# Shaping a minibinder for a phage-related protein

The target is a phage-related protein, or possibly one domain of it. Its sequence: MAQTRQILEANDNVTDTLREAMSHVPPHLAAGVAQKFTALFEMYEEGHDWKVPAQCNVEGDLEARRKFYALKVKQVRCYGWYYRGNFVISHYIYKKQQKLSKADTRAVQENYRAWLQTIGEENE

The site spans target helices and neighbouring strands, mixing hydrophobic and charged side chains. The binder is an 80-residue minibinder that approaches it mainly through its second and fourth helices.

The starting sequence: MRRRRRRRRNRRGRRRRRRTTVRLLLAVWAIGSAIVEALRNGDPELAIRVFRVLIRAINRNPEARAQLLLAFRRIFEAAR

Predicted structure:
């Protein structure tokens, strides 16, 4: 009860990437996709872990010892990483066909580094 | 000897409103898509009822209004 799991956004651009990804979803599916992501976030916040690999999967490396993950609903992916029990959203994409590209990996890594600066007020 | 360790300023409640911006946009997508579907099915009364729900969501979250309106416009553009 005292433990708080939260869904956080790494930067101010996350919502733009969500908007872009959702614009590719067929209109008759869009409500369901949005509701499913909301349900995933609510269950995590209530203390339930996401199912691997159906709902969430390891997608690559942030740095030598840190992984990043994707939440998956239909063709939409929500990339992010865990931080002190929270899930920090890096950005969304619409997966057209290809798997994770090098550009997608770099984007997550760049978002991670920038996010570290925002929390690095403690600059350890 | 005792060191002041309180320099961290955790944004207390101010930043949490940003934490829910994705949640708001997801709600807009659910609502906006319902509006588009109602119009496609020739049910303008349903579309109006659902639109009022969207307006309430926007009014309750004025700091995210611009993002919500952009999301709604994108839903309509994608529906063309």

All structures and binding outcomes here are computer predictions, not laboratory measurements. Every change is made in the binder, and each variant is compared with the parent sequence, the best design up to that point.

## The helices facing the target's Arg19 and Phe41

In the binder, Trp29 lies against the target's Arg19 and Met22, while Arg74 presses close to that same arginine. Should Trp29Tyr with Arg74Glu be avoided?

No, the pair boosts predicted binding and becomes the parent sequence. Tyr29 keeps the tryptophan's partners, and Glu74 forms a salt bridge with the target's Arg19. Turning repulsion into attraction is a plausible reason, although the two changes cannot be separated.

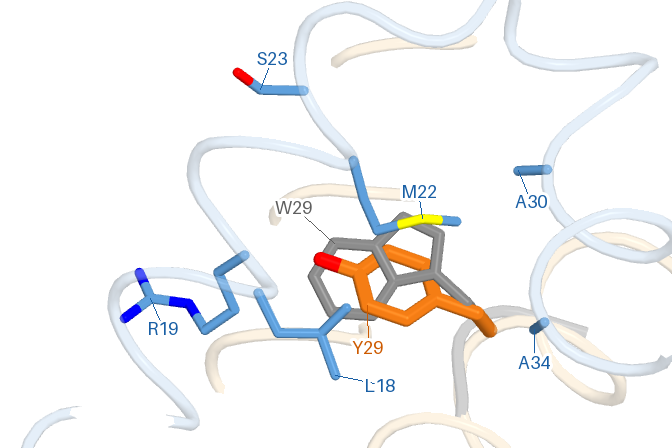
Trp29Tyr near the target's Arg19 and Met22, with the old side chain gray, the new one orange and target residues blue. Only one of the repeated predictions is pictured each time, with dashes for its possible hydrogen bonds; only those that persist from model to model count as bonds in the text.

The binder's Leu26 sits among the target's Leu18, Ala34, Phe37 and Phe41, and Tyr29 meets the target's Arg19 and Met22. Before Leu26Pro with Tyr29Trp goes on an order sheet, would it hurt binding?

Yes, predicted binding suffers badly, and no reliable complex emerges. Tryptophan was tolerated at the start, so suspicion falls on proline, which lacks the backbone hydrogen a helix needs and would leave the hydrophobic patch underfilled.

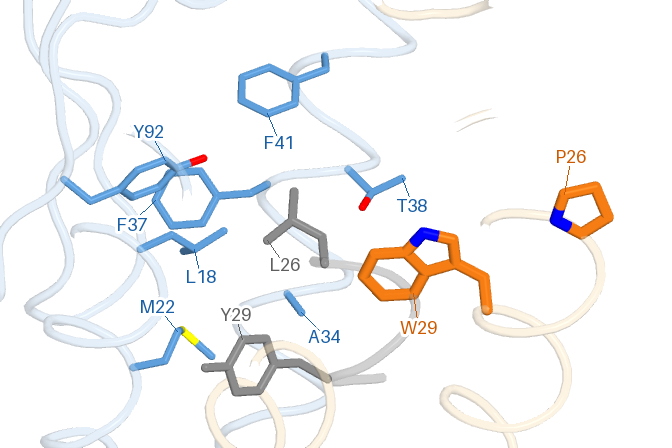
Leu26Pro and Tyr29Trp, laid onto the parent's pose near the target's Leu18, Met22 and Phe41.

The binder's own Arg19, in a loop, has no lasting partner, whereas Leu26 occupies the hydrophobic patch. Is Arg19Lys with Leu26Gln harmful or helpful?

Harmful, by prediction. Lys19 stays unengaged. Gln26 still touches the target's Leu18 and Ala34 and hydrogen-bonds to its Thr38 and Tyr92, but loses its Phe37 and Phe41. The new polar bonds probably fail to repay the lost aromatic contacts.

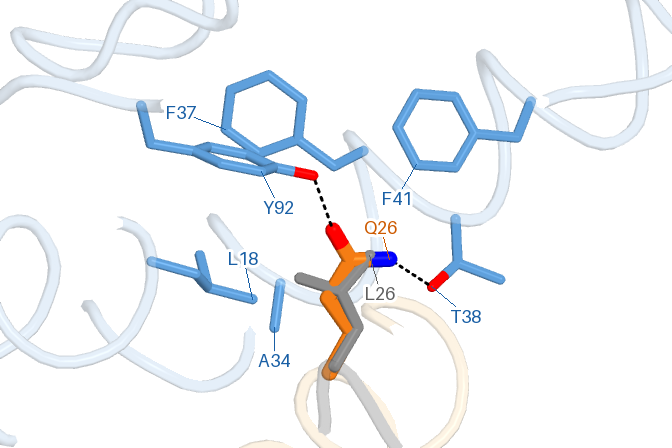
Leu26Gln among the target's Leu18, Phe37, Thr38, Phe41 and Tyr92.

On the second helix, Tyr29 covers the target's Arg19 and Met22, while Glu37 has no regular partner. Does Tyr29Arg with Glu37Asp compromise recognition?

Yes, predicted recognition is severely compromised, and the binder cannot be placed with confidence. Arginine would replace an aromatic ring with a positive charge near the target's Arg19. Aspartate also suits helices less well than glutamate, so either change could contribute.

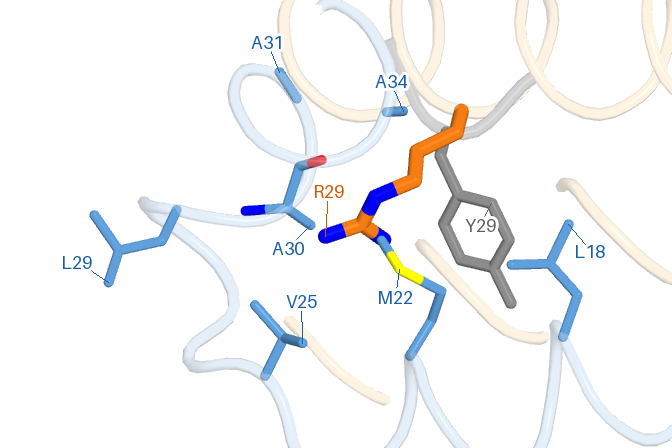
Tyr29Arg, laid onto the parent's pose near the target's Leu18, Met22 and Ala34.

The binder's Arg23 rests on the target's Phe41 and pairs with its Glu45, while Glu74 pairs with the target's Arg19. Does the variant with Arg23Leu and Glu74Lys hold on as well as before?

No, it is expected to hold less well. Leu23 retains the Phe41 contact, but the salt bridges at both positions disappear and Lys74 finds no partner. Losing those matched charges is the likely cost.

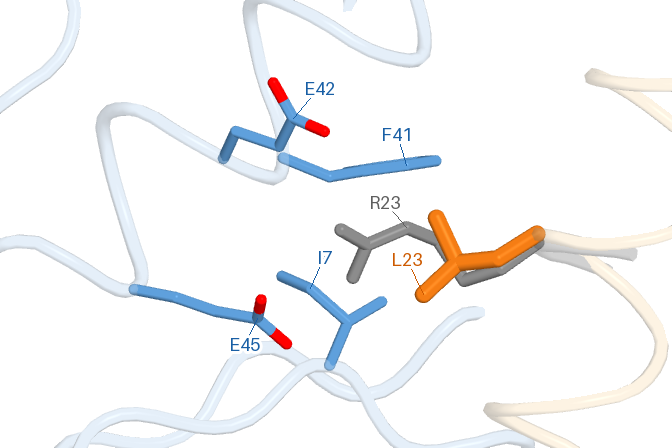
Arg23Leu beside the target's Phe41, Glu42 and Glu45.

## The pocket by the target's Tyr92 and its surroundings

The binder's Val22 makes a backbone hydrogen bond to the target's Glu9 and nestles against its Glu9, Val14, Phe41, Ile89 and Tyr92. Glu74 bridges to the target's Arg19. Should Val22Ala with Glu74Ser be avoided?

Yes, predicted binding drops. Ala22 makes backbone hydrogen bonds to the target's Glu9 and Thr15 but no longer fills the pocket, and Ser74 loses the bridge. The binder's Tyr29, Gln67 and Ala71 also shed contacts. Both replacements seem too short to do the old jobs.

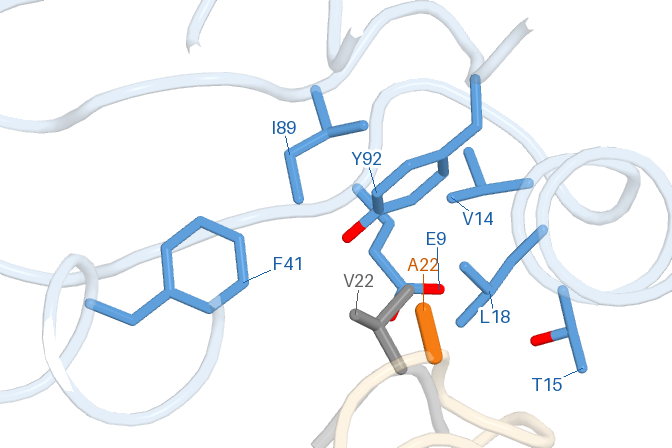
Val22Ala among the target's Glu9, Thr15, Phe41, Ile89 and Tyr92.

Val22 occupies that pocket, and Gln67, on the fourth helix, hydrogen-bonds to the target's Thr15. Would ordering Val22Tyr with Gln67Leu mean giving up binding?

Yes, a great deal of it in the model. Tyr22 touches the target's Ile7, Glu9 and Phe41, losing the backbone bond and the target's Ile89 and Tyr92. Leu67 lies against the target's Thr15, Asp16 and Arg19 without hydrogen bonding. The binder's Arg23, Tyr29 and Ser33 lose contacts too, suggesting that an oversized ring displaces the helix, despite a new bridge from the binder's Arg15 to the target's Glu122.

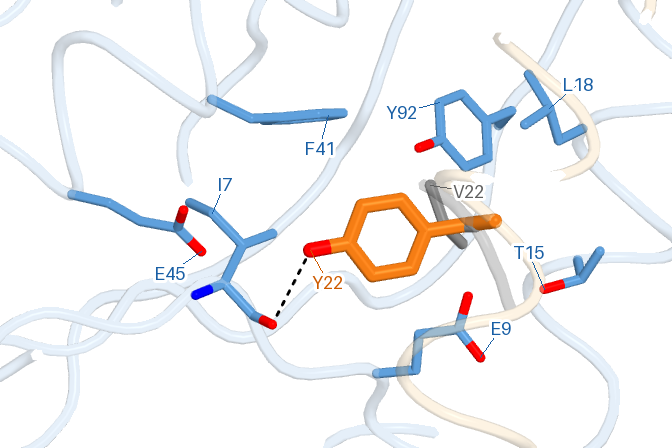
Val22Tyr near the target's Ile7, Glu9, Phe41 and Tyr92.

The binder's Arg23 meets the target's Phe41 and Glu45, and Leu25 lies along its Thr15, Leu18 and Arg19. Is Arg23Ser with Leu25Trp harmful or helpful?

Very harmful, apparently: the prediction yields no dependable binding arrangement. Serine cannot supply arginine's reach or charge, and tryptophan may be too bulky for leucine's place. Their separate effects are unknown.

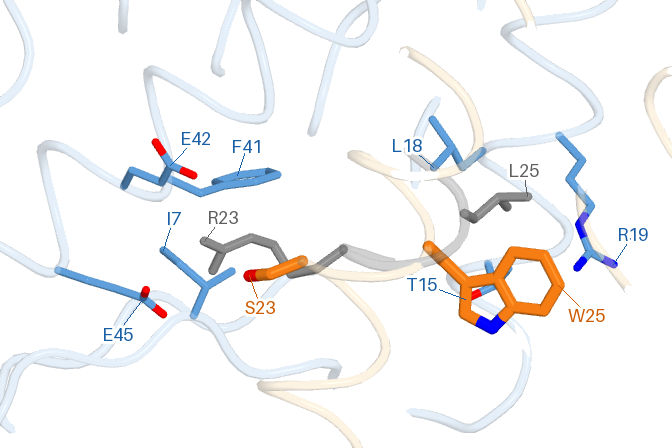
Leu25Trp and Arg23Ser near the target's Thr15, Leu18, Phe41 and Glu45.

## Around the target's Ala31, Gln35 and Glu9

The binder's Ser33 touches the target's Ala31, and Leu70 leans on the target's Arg19. Does Ser33Glu with Leu70His compromise recognition?

Yes, modelled recognition weakens. Both new residues keep their partners, and the binder's Ala78 reaches the target's Pro27, but Tyr29 and Ala71 slip away from the target's Arg19. More polar side chains may fit these spots less well, though the contacts do not single out a cause.

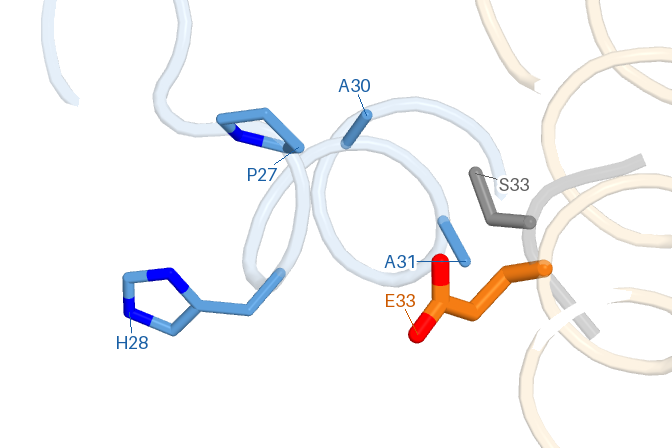
Ser33Glu near the target's Pro27, His28 and Ala31.

The binder's Met1 lies clear of the interface, and its Ala30 only grazes the target's Ala31, Ala34 and Gln35. Does the variant with Met1Gly and Ala30Ile hold on as well as before?

Yes, and it is predicted to hold better, so it becomes the parent sequence. Gly1 remains unengaged, while Ile30 settles against the target's Ala34 and Gln35. The binder's Ala78 gains the target's Pro27, although Tyr29 and Ser33 lose some contact. The larger hydrophobic side chain plausibly fills space that alanine left open.

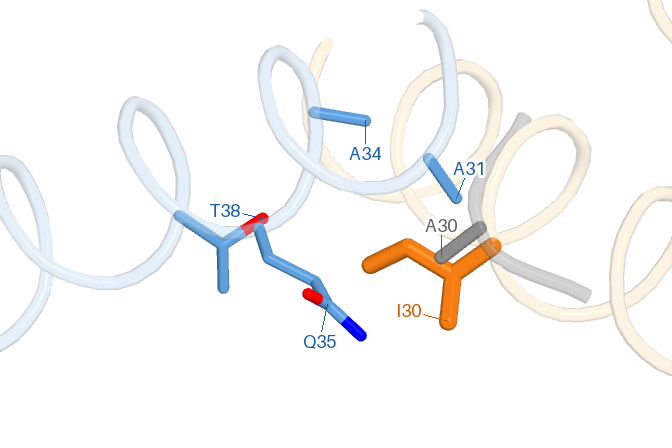
Ala30Ile beside the target's Ala31, Ala34, Gln35 and Thr38.

Arg8, on the first helix, has no consistent partner. Val22 now touches the target's Glu9, Val14 and Tyr92 and keeps its backbone bond. Should Arg8Ala with Val22Leu be avoided?

Not necessarily; predicted binding is about the same, and the parent sequence stays. Ala8 remains unengaged. Leu22 meets the target's Glu9, Thr15 and Tyr92 without the backbone bond. The binder's Arg18 now hydrogen-bonds to the backbone of the target's Glu9, which may compensate.

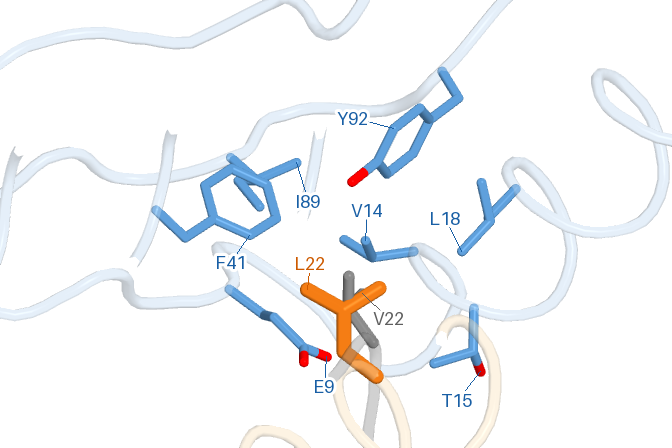
Val22Leu near the target's Glu9, Thr15 and Tyr92.

With Val22 in its pocket and the binder's Ala71 against the target's Arg19, would Val22Leu with Ala71Ser be a costly order?

Yes, predicted binding suffers. Leu22 touches the target's Glu9, Thr15, Leu18 and Tyr92, again without the backbone bond, and Ser71 only brushes the target's Arg19. Because leucine was tolerated alongside Arg8Ala, serine is a reasonable suspect, though no replacement bond to Glu9 appears here either.

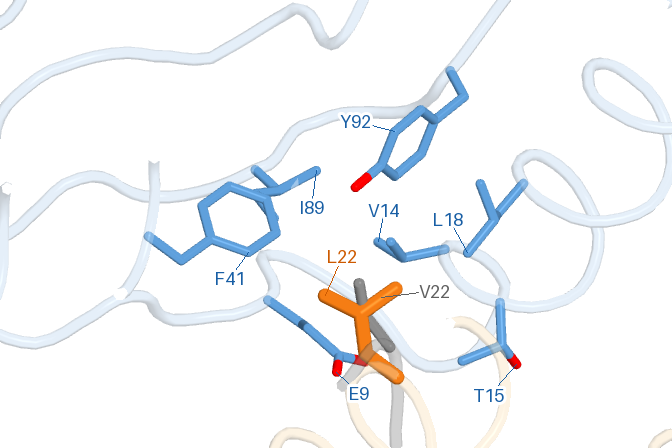
Val22Leu among the target's Glu9, Thr15, Leu18 and Tyr92.

The binder's Ile30 rests against the target's Ala34 and Gln35, and Ser33 lightly touches its Ala31. Is Ile30Phe with Ser33Asp harmful or helpful?

Strongly harmful, according to the prediction. Phe30 adds the target's Ala31 to its partners, and Asp33 meets it too, but the binder's Gln67 loses its hydrogen bond and Ala71 leaves the target's Arg19. Extra bulk or an unpaired charge may shift the binder enough to loosen its fourth helix.

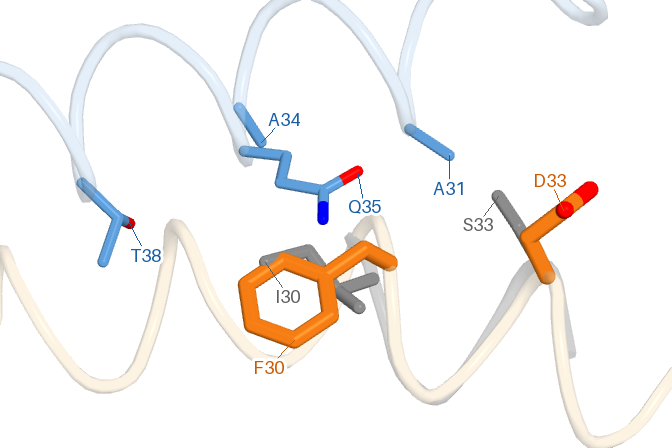
Ile30Phe and Ser33Asp near the target's Ala31, Ala34 and Gln35.

## The binder's loop and its two contact helices

Neither Arg14, in the binder's loop, nor Ile75, on its fourth helix, keeps in touch with the target. Does Arg14Glu with Ile75Leu compromise recognition?

No, predicted recognition improves, and this variant becomes the parent sequence. Leu75 reaches the target's Pro27, and Gln67 sits closer against the target's Thr15. Leucine's different branching may suit the proline ring. Glu14 has no partner, so the contacts do not explain any part it plays.

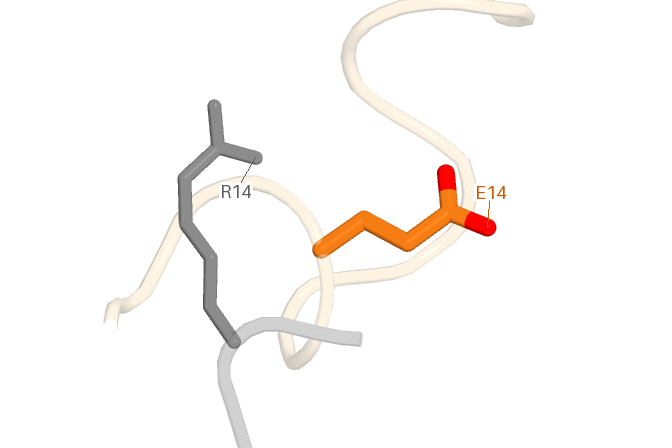
Arg14Glu, with the old binder laid onto the new pose and no target residue near enough to draw.

In this parent sequence, Val22 bonds through its backbone to the target's Glu9 and touches its Glu9, Leu18, Phe41, Ile89 and Tyr92. Ala71 meets the target's Arg19. Does Val22Leu with Ala71Ser hold on as well in this setting?

No, it is predicted to hold far less well. Leu22 loses the backbone bond and the target's Phe41 and Ile89, while Ser71 keeps its partner. Valine seems better seated in this parent, which may be why the same pair costs more.

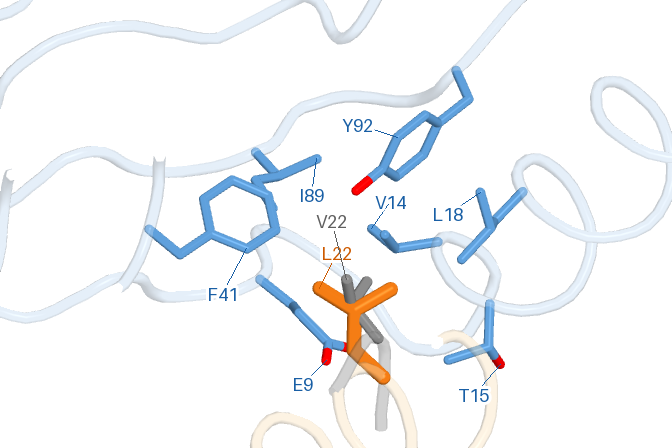
Val22Leu near the target's Glu9, Leu18, Phe41, Ile89 and Tyr92.

On the fourth helix, Ala71 touches the target's Arg19, and Glu77 has no stable partner. Should Ala71Ser with Glu77Asn be avoided?

Yes, computed binding drops. Ser71 only skims the arginine, Asn77 stays unengaged, and Gln67 loses its close fit against the target's Thr15. Both replacements favor helices less than the originals do, which could loosen this face. Every variant containing Ser71 has fared worse, but never with that change alone.

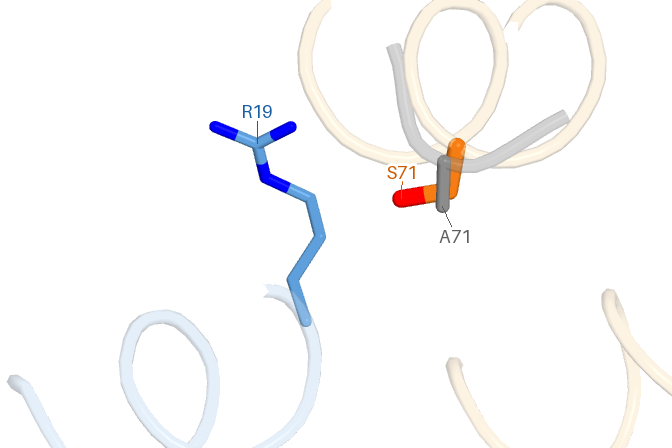
Ala71Ser beside the target's Arg19.

The binder's Arg15, in the loop, and Glu63, on the fourth helix, both lack lasting partners. Would putting Arg15Leu with Glu63Ala on order hurt binding?

No, the prediction is essentially neutral, and the parent sequence stays. Leu15 just grazes the target's Asp12, Ala63 remains unengaged, and Glu74 lies closer against the target's Arg19. These positions probably contribute little to the interface.

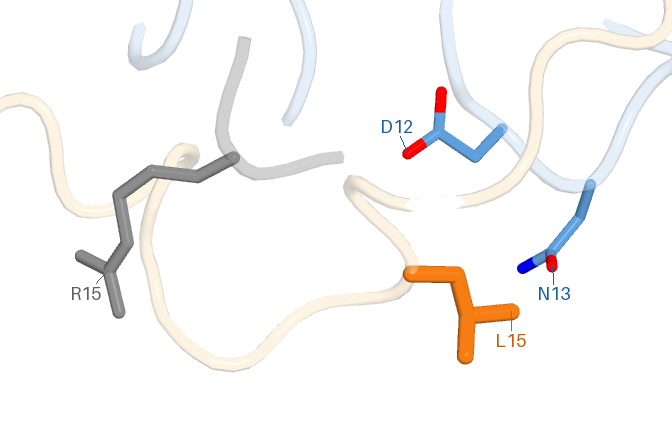
Arg15Leu near the target's Asp12 and Asn13, with the old binder laid onto the new pose.

The binder's Arg23 lies on the target's Phe41 and bridges to its Glu45, while Glu74 bridges to the target's Arg19. Is Arg23Phe with Glu74Tyr harmful or helpful?

Severely harmful, apparently, with no trustworthy complex predicted. Rings could in principle lie against phenylalanine and arginine, but neither replacement can form a salt bridge. Lost charge pairing, perhaps worsened by crowding, is the likely explanation.

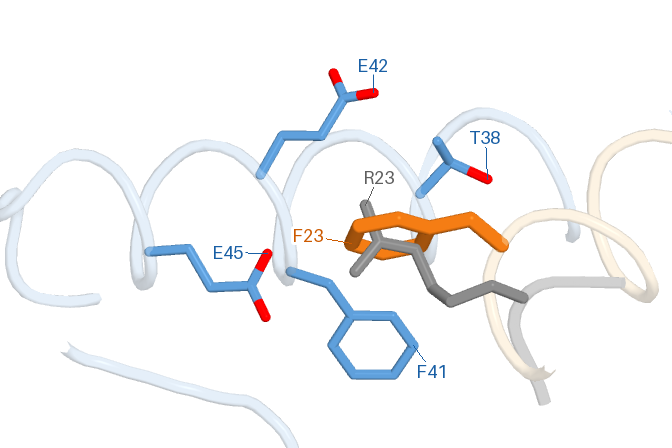
Arg23Phe near the target's Phe41, Glu42 and Glu45.

## What the target wants

The best design carries Met1Gly, Arg14Glu, Trp29Tyr, Ala30Ile, Arg74Glu and Ile75Leu. It is predicted to bind far better than the start, with a confidently modelled interface.

Its sequence: GRRRRRRRRNRRGERRRRRTTVRLLLAVYIIGSAIVEALRNGDPELAIRVFRVLIRAINRNPEARAQLLLAFRELFEAAR

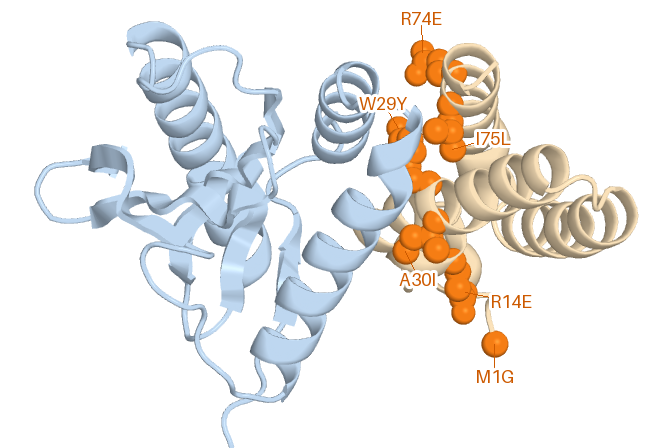
The whole final complex, with the target pale blue, the binder pale orange and side chains that differ from the start as orange spheres.

Because the changes came in pairs, preferences at single positions are inferences. On the binder's second helix, the predictions favor compact Val22 in the pocket by the target's Tyr92, with its backbone bonded to the target's Glu9. They favor Leu25 and Leu26 against the target's Leu18 and nearby hydrophobic surface, an aromatic residue at 29 over the target's Met22, Ile30 against its Ala34 and Gln35, and small Ser33 by its Ala31.

Complementary charges flank this core: the binder's Arg23 pairs with the target's Glu45, and its Glu74 with the target's Arg19. On the fourth helix, the predictions also favor hydrogen-bonding Gln67 by the target's Thr15 and Asp16, nonpolar Leu70 and Ala71 against its Arg19, and Leu75, joined by Ala78 and Ala79, over its Pro27.

The predictions argue against proline or glutamine at binder position 26, large rings at 22, 25 or 30, arginine at 29, acids at 33, serine at 71, and giving up the charges at 23 and 74.